The target is a DUF1499 domain-containing protein from Aurantimonadaceae.

Target sequence: MASPLETLWTRLAGPADQGPVDFAHLQRRSVPNDALAASPGAASGKVDLALPVYADAPDALLRRLDAYVAGDGNIERVDDRANPTYRRYVVRTRLLRFPDTVDAEALPAEGGGALLRLYARSQLGKGDFGANAKRLARWAAGLAGI

Starting binder sequence: MDREELRKVDHELRILEELVRGYSPEVRSFARTLRRNYREAVRELERGEISEEEFEEKFGAQLMALLRKLAREEERAR

Folding the sequences together gives this model.
Amino acid sequence: MASPLETLWTRLAGPADQGPVDFAHLQRRSVPNDALAASPGAASGKVDLALPVYADAPDALLRRLDAYVAGDGNIERVDDRANPTYRRYVVRTRLLRFPDTVDAEALPAEGGGALLRLYARSQLGKGDFGANAKRLARWAAGLAGI
Amino acid sequence: MDREELRKVDHELRILEELVRGYSPEVRSFARTLRRNYREAVRELERGEISEEEFEEKFGAQLMALLRKLAREEERAR
Repeated sequence: MASPLETLWTRLAGPADQGPVDFAHLQRRSVPNDALAASPGAASGKVDLALPVYADAPDALLRRLDAYVAGDGNIERVDDRANPTYRRYVVRTRLLRFPDTVDAEALPAEGGGALLRLYARSQLGKGDFGANAKRLARWAAGLAGI
Repeated sequence: MDREELRKVDHELRILEELVRGYSPEVRSFARTLRRNYREAVRELERGEISEEEFEEKFGAQLMALLRKLAREEERAR
């Protein structure tokens, strides 16, 4: 059941889930309210945070990511679950419940393991003052066990 | 609560003021008052005068009051 705040944001700005991105054709936003984290070779263009190559198989890596984020009641998985190596989340700020969308995709790495790419974007406001990049850094640290 | 999170909420309240610019002076004034009251509550929290739970309850009540004003204004416009 959506809170009154979440209902207001939907009314003012549309659904919190901004829908999937196509990572192969990702265009960074013209306003500073998005962030991209990627393993080497997993993305072209501006990457805000470098990620390692992971030992996990791609679907296992995303299961591990999902387990990490499941401990945060402010994060809801919203993809259709049709692709085992893709996930999407709505993340809401604690007090105002502002929605951000995070897409995650894992790819097989040469030599085994997985590459990861994460894209975070705000729904409200033209600037996030680094919040999405910091979020991706926290998720990366969570996957590393730090 | 850390200082970075508190600054992010202040920024979000500024965005809220922008989102309601097309609304009545009453709604716009309430959004400005909400941000002012938030800043005062942050000072009280940082001084240890209120707990985090008290801070969130106080802020939540004022935010709900704004939501009710917005709903009334939209009903009148129909």

Every structure and outcome here comes from computer prediction, not from measurement.

## Variant 1: M1E/L63M/L67V

With M1E/L63M/L67V, predicted binding is much weaker than for the starting binder, which remains the incumbent. The original M1 lies against target R94 and L95, while L63 and L67 in the binder's third helix cover target P4, L5, L8 and L96. The variant cannot be placed reliably, perhaps because the mutations disturb this largely nonpolar fit.

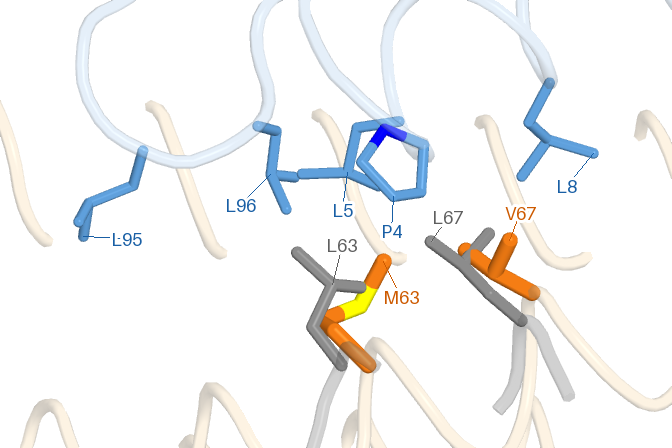
L67V and L63M near target P4, L5, L8, L95 and L96, with old side chains gray, new ones orange and target residues blue. Only one of the repeated predictions is pictured each time, with dashes for its possible hydrogen bonds; only those that persist from model to model count as bonds in the text.

## Variant 2: E5K/E12H/L16D

E5K/E12H/L16D comes out far behind in the prediction. In the incumbent's first helix, E5 forms a salt bridge with target R94, E12 hydrogen-bonds to target T93, and L16 touches target W9. No trustworthy complex emerges, but lysine facing arginine and a carboxylate against tryptophan are both plausible liabilities.

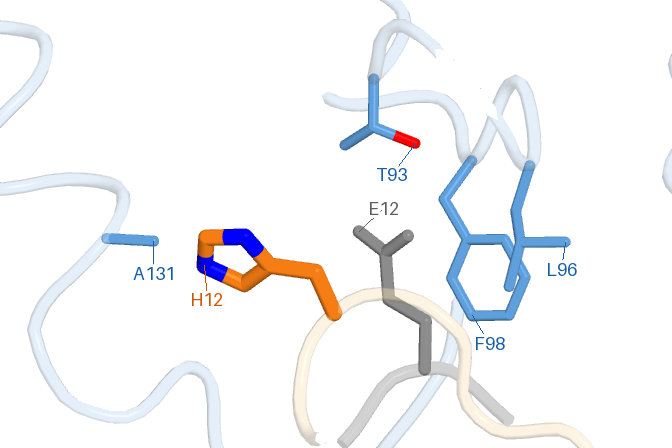
E12H near target T93, L96, F98 and A131, with the variant superimposed on the earlier pose.

## Variant 3: E5N/L13I/L16K

E5N/L13I/L16K also ranks much worse. Asparagine lacks the charge to pair with target R94, isoleucine reshapes a side chain that met target L96, and lysine puts a charge where leucine met target W9. The placement is too uncertain to show which matters.

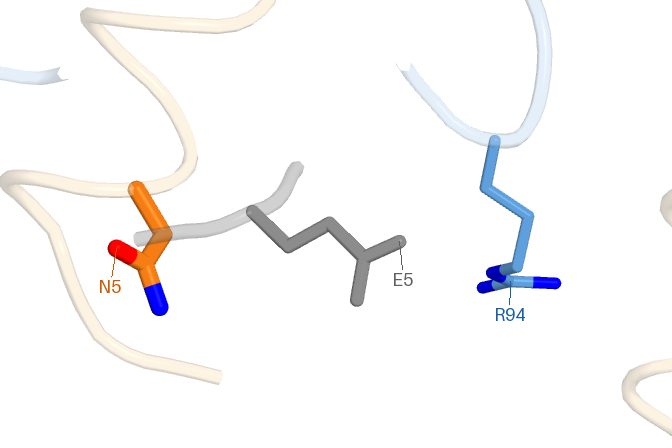
E5N beside target R94, with the variant superimposed on the earlier pose.

## Variant 4: E12Y/R14V/F55L

Predicted affinity decreases sharply for E12Y/R14V/F55L, again without a dependable pose. Binder R14 had no lasting target contact and F55 only grazed target L95. Suspicion therefore falls on position 12, where a rigid ring may fit poorly among target T93, L96 and F98.

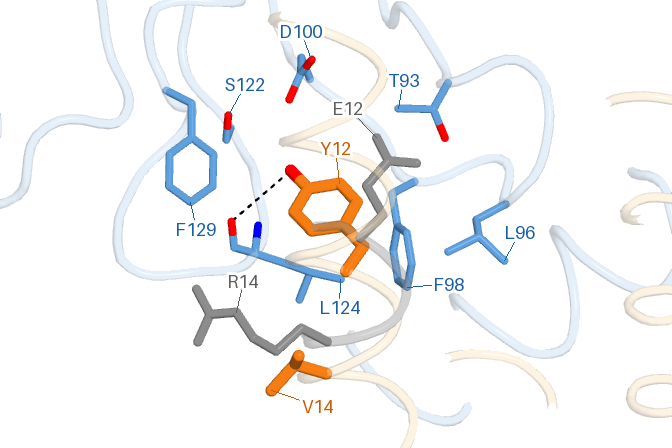
E12Y and R14V, with target residues including T93, L96, F98 and F129.

## Variant 5: E12R/Y23F

E12R/Y23F comes out far ahead in the prediction and becomes the incumbent. Arginine loses the hydrogen bond to target T93 but still rests against T93, L96 and F98. In a binder loop, F23 keeps the tyrosine's contact with target L12, which binder V20 now also reaches. Removing the hydroxyl may suit that nonpolar neighbor, although neither mutation is tested alone. The gain comes despite loss of the salt bridge from binder E5 to target R94.

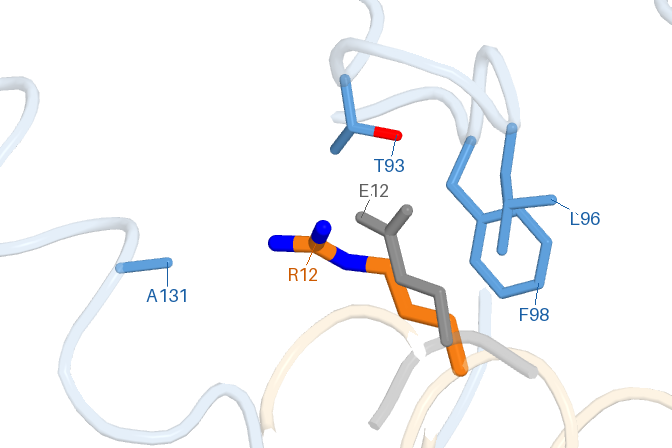
E12R among target T93, L96, F98 and A131.

## Variant 6: H11I/L16F/E74K

Predicted binding is greatly reduced by H11I/L16F/E74K. Isoleucine still meets target F129 but cannot make histidine's hydrogen bond to the backbone of target G127. Binder F16 reaches target L12 as well as W9, while K74 gives up the salt bridge to target R11. The lost polar contacts or the extra bulk could be responsible.

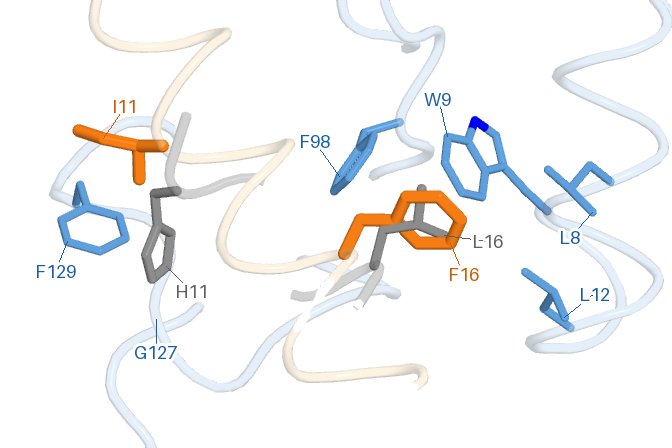
L16F and H11I, with target residues including W9, L12, G127 and F129.

## Variant 7: R12E/R39E/A71Y

R12E/R39E/A71Y ranks better, and all three mutations are carried forward. The restored E12 hydrogen-bonds to target T93 again, and binder E5 regains target R94. In the third helix, A71 made no persistent contact, whereas Y71 lies against target P4 and hydrogen-bonds to its backbone, plausibly adding an anchor. Position 39, in the second helix, stays off the interface. Evidently the earlier predicted gain can be kept without arginine at position 12.

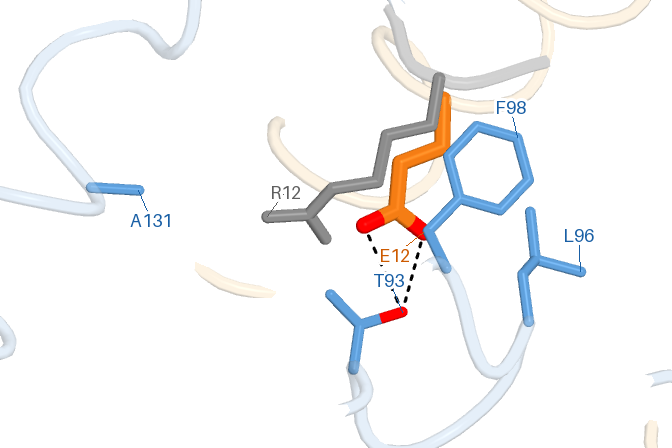
R12E among target T93, L96, F98 and A131.

## Variant 8: A31V/E74I

For A31V/E74I, predicted binding is far weaker. Binder position 31 has no sustained target contact as either residue. I74 trades the salt bridge with target R11 for contact with target L12, and the binder shifts, breaking the bridge between its E4 and target K134. The acid at 74 may help hold the binder in register.

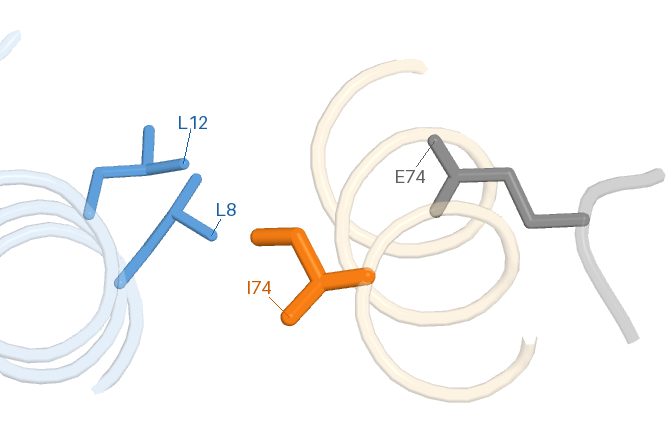
E74I near target L8 and L12, with the old binder superimposed on the new pose.

## Variant 9: M1I/E12K/F30Q

M1I/E12K/F30Q falls far behind the incumbent, and its modelled placement is unreliable. Previously, binder M1 touched target L95, E12 bonded to target T93, and F30 in the second helix met target L8. Since arginine was accommodated at position 12, positive charge alone is an unconvincing explanation. Losing the nonpolar ring of F30 may contribute.

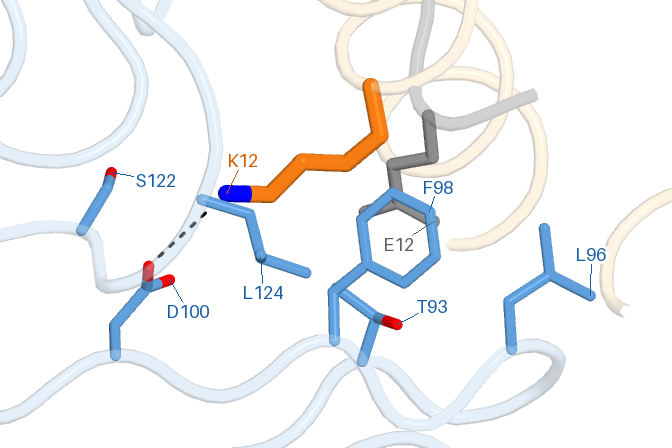
E12K, with target residues including T93, L96 and F98.

## Variant 10: F59V/L63I

Predicted affinity decreases steeply with F59V/L63I. Binder F59 rested on target L96, but the smaller valine only brushes L95. I63 spreads from target L5 to L95 and L96, while the binder moves and its L13 leaves target L96. Both replacements are hydrophobic, so size and shape probably matter, as may the lower helix propensity of β-branched residues.

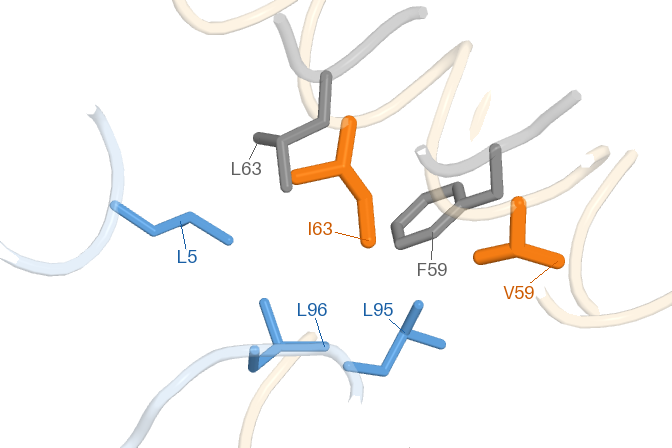
L63I and F59V near target L5, L95 and L96.

## Variant 11: F30Q/E56H

F30Q/E56H ranks much worse. Binder Q30 gives up the contact with target L8, and H56 the salt bridge to target R94. The pose changes, also separating binder E4 from target K134. A nonpolar support and a charge pair disappear together, so their costs cannot be separated.

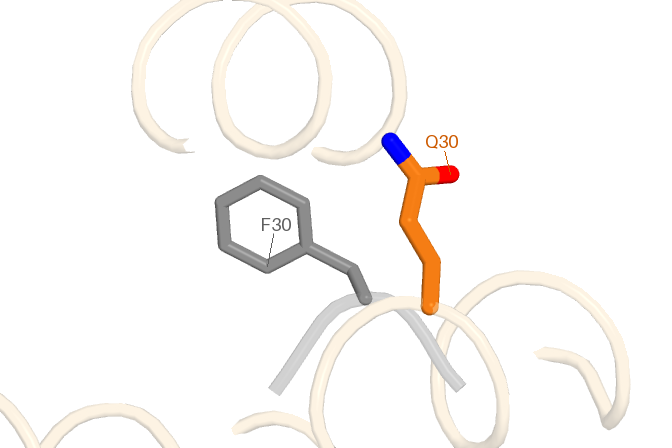
F30Q, with the old binder superimposed on the new pose and no target residue close enough to draw.

## Variant 12: E5Y/L19Y

With E5Y/L19Y, predicted binding is greatly reduced. Y5 touches target R94 but cannot form the glutamate's salt bridge. In the same helix, Y19 reaches target L124 in addition to L12, yet binder I15 loses target G125 and binder F59 loses target L96. The larger rings may unsettle the surrounding fit.

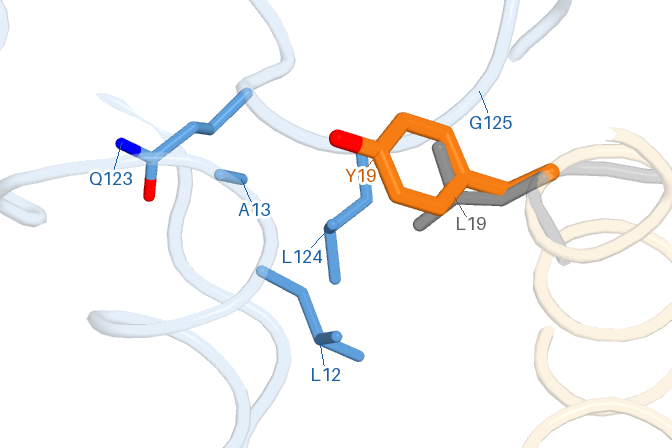
L19Y near target L12, A13, Q123, L124 and G125, with the old binder superimposed on the new pose.

## Variant 13: E5A/H11W/F30M

E5A/H11W/F30M comes out far behind in the prediction. Alanine removes the charge facing target R94, tryptophan enlarges the side chain beside target G127 and F129, and methionine replaces the ring against target L8. With no credible pose, the cause stays open.

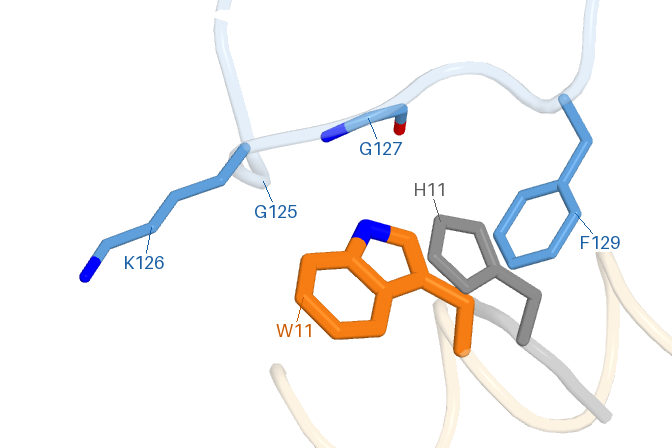
H11W beside target G125, K126, G127 and F129.

## Variant 14: E4N/E5D/E12D

Predicted binding is much weaker for E4N/E5D/E12D, and the binder's position is uncertain. N4 lacks the charge that paired with target K134. The aspartates keep their charge but are one methylene shorter than glutamate, and may fall short of target R94 and T93.

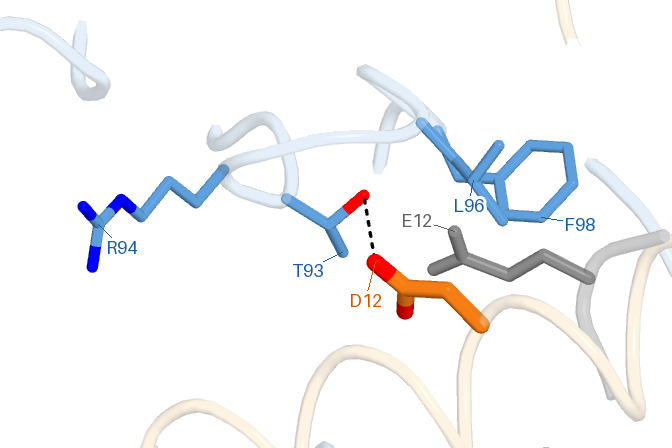
E12D near target T93, R94, L96 and F98.

## Variant 15: R14G/L67A

R14G/L67A brings a large decrease in predicted affinity. Binder A67 keeps target L5 but loses P4, and binder L13 and F30 part from target L96 and L8. Binder R14 only skimmed target F129, but glycine could still do harm by destabilizing the first helix.

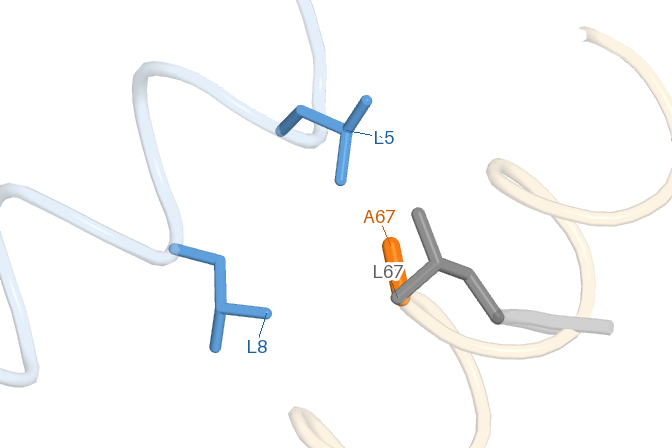
L67A near target L5 and L8, with the old binder superimposed on the new pose.

## Variant 16: L19W/F55L/F59Y

L19W/F55L/F59Y ranks far worse. Binder W19 extends from target L12 to W9, A13 and L124, and Y59 touches target L95 as well as L96. Meanwhile binder L55 loses a marginal contact with target L95, and Y71 no longer lies against target P4. Broader contact need not mean better fit, and a hydroxyl at 59 may be unwelcome among leucines.

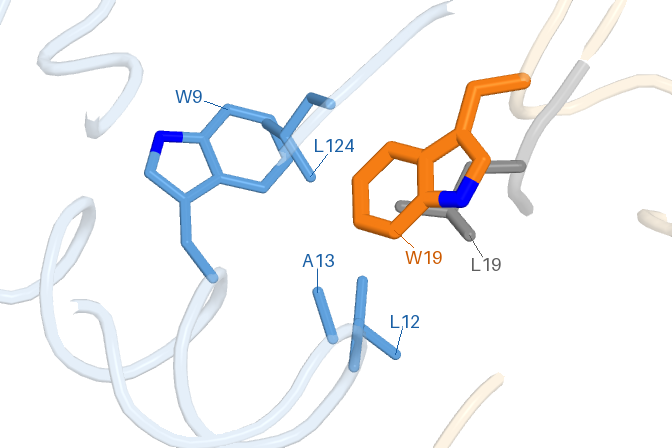
L19W among target W9, L12, A13 and L124.

## Variant 17: K8Q/V9T

Predicted binding is improved by K8Q/V9T, which becomes the incumbent. Binder K8 had no stable contact, and Q8 just brushes target A131. Removing a positive charge near target K134 may help. T9, similar in shape to valine, keeps target L96 and adds L95. Binder L19 gains target L124, while binder H11 loses its hydrogen bond to target G127. These small changes do not clearly explain the gain.

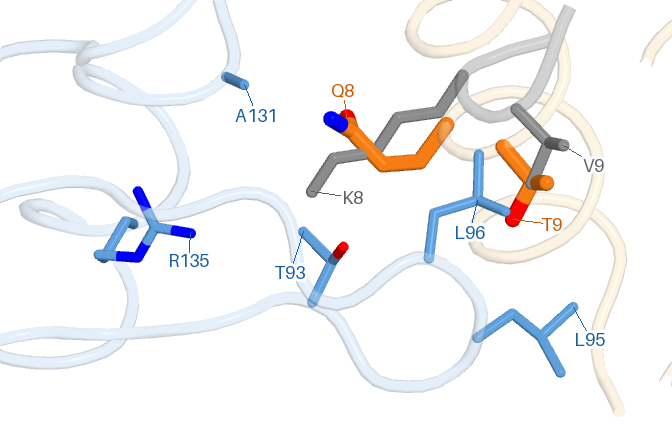
V9T and K8Q near target T93, L95, L96, A131 and R135.

## What the predictions favor

The best design carries K8Q/V9T/Y23F/R39E/A71Y. It ranks far better than the start, with a confidently modelled interface.

Final binder sequence: MDREELRQTDHELRILEELVRGFSPEVRSFARTLRRNYEEAVRELERGEISEEEFEEKFGAQLMALLRKLYREEERAR

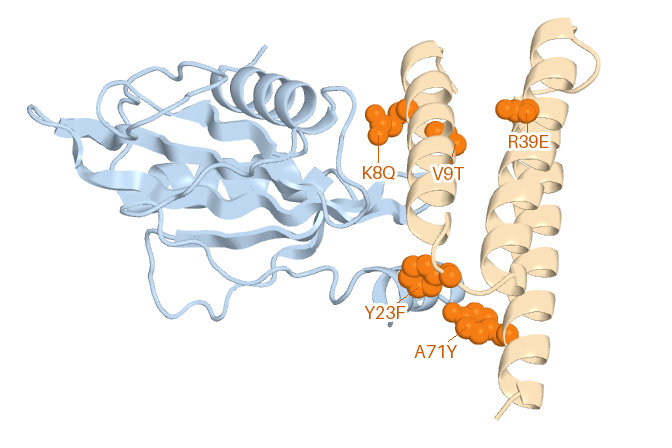
The final complex, with the target pale blue, the binder pale orange and side chains that differ from the start as orange spheres.

Because the mutations came in groups, the preferences at individual positions are inferences. The predictions favor well-fitted nonpolar cover over the target's first helix: binder L16 against W9, F23 against L12, F30 and L70 against L8, and L63 and L67 against L5. Tyrosine at binder position 71 adds a backbone hydrogen bond at target P4. Binder M1, T9, L13 and F59 cover target L95 and L96, while binder H11, I15 and L19 meet the patch formed by target F98, L124 and F129.

Around these surfaces, the predictions favor glutamates at binder positions 4, 5, 56 and 74, paired with target K134, R94, R94 and R11 respectively. Binder position 12 suits glutamate, which bonds to target T93, though arginine is also accommodated. Neutral glutamine at binder position 8 accompanies a predicted gain.

On the binder, the changes to avoid are charges at 16, larger rings at 11 or 19, smaller side chains at 59 or 67, glutamine at 30, glycine at 14, and removal of the acids facing the target's basic residues. Each appears only in variants with much weaker predicted binding.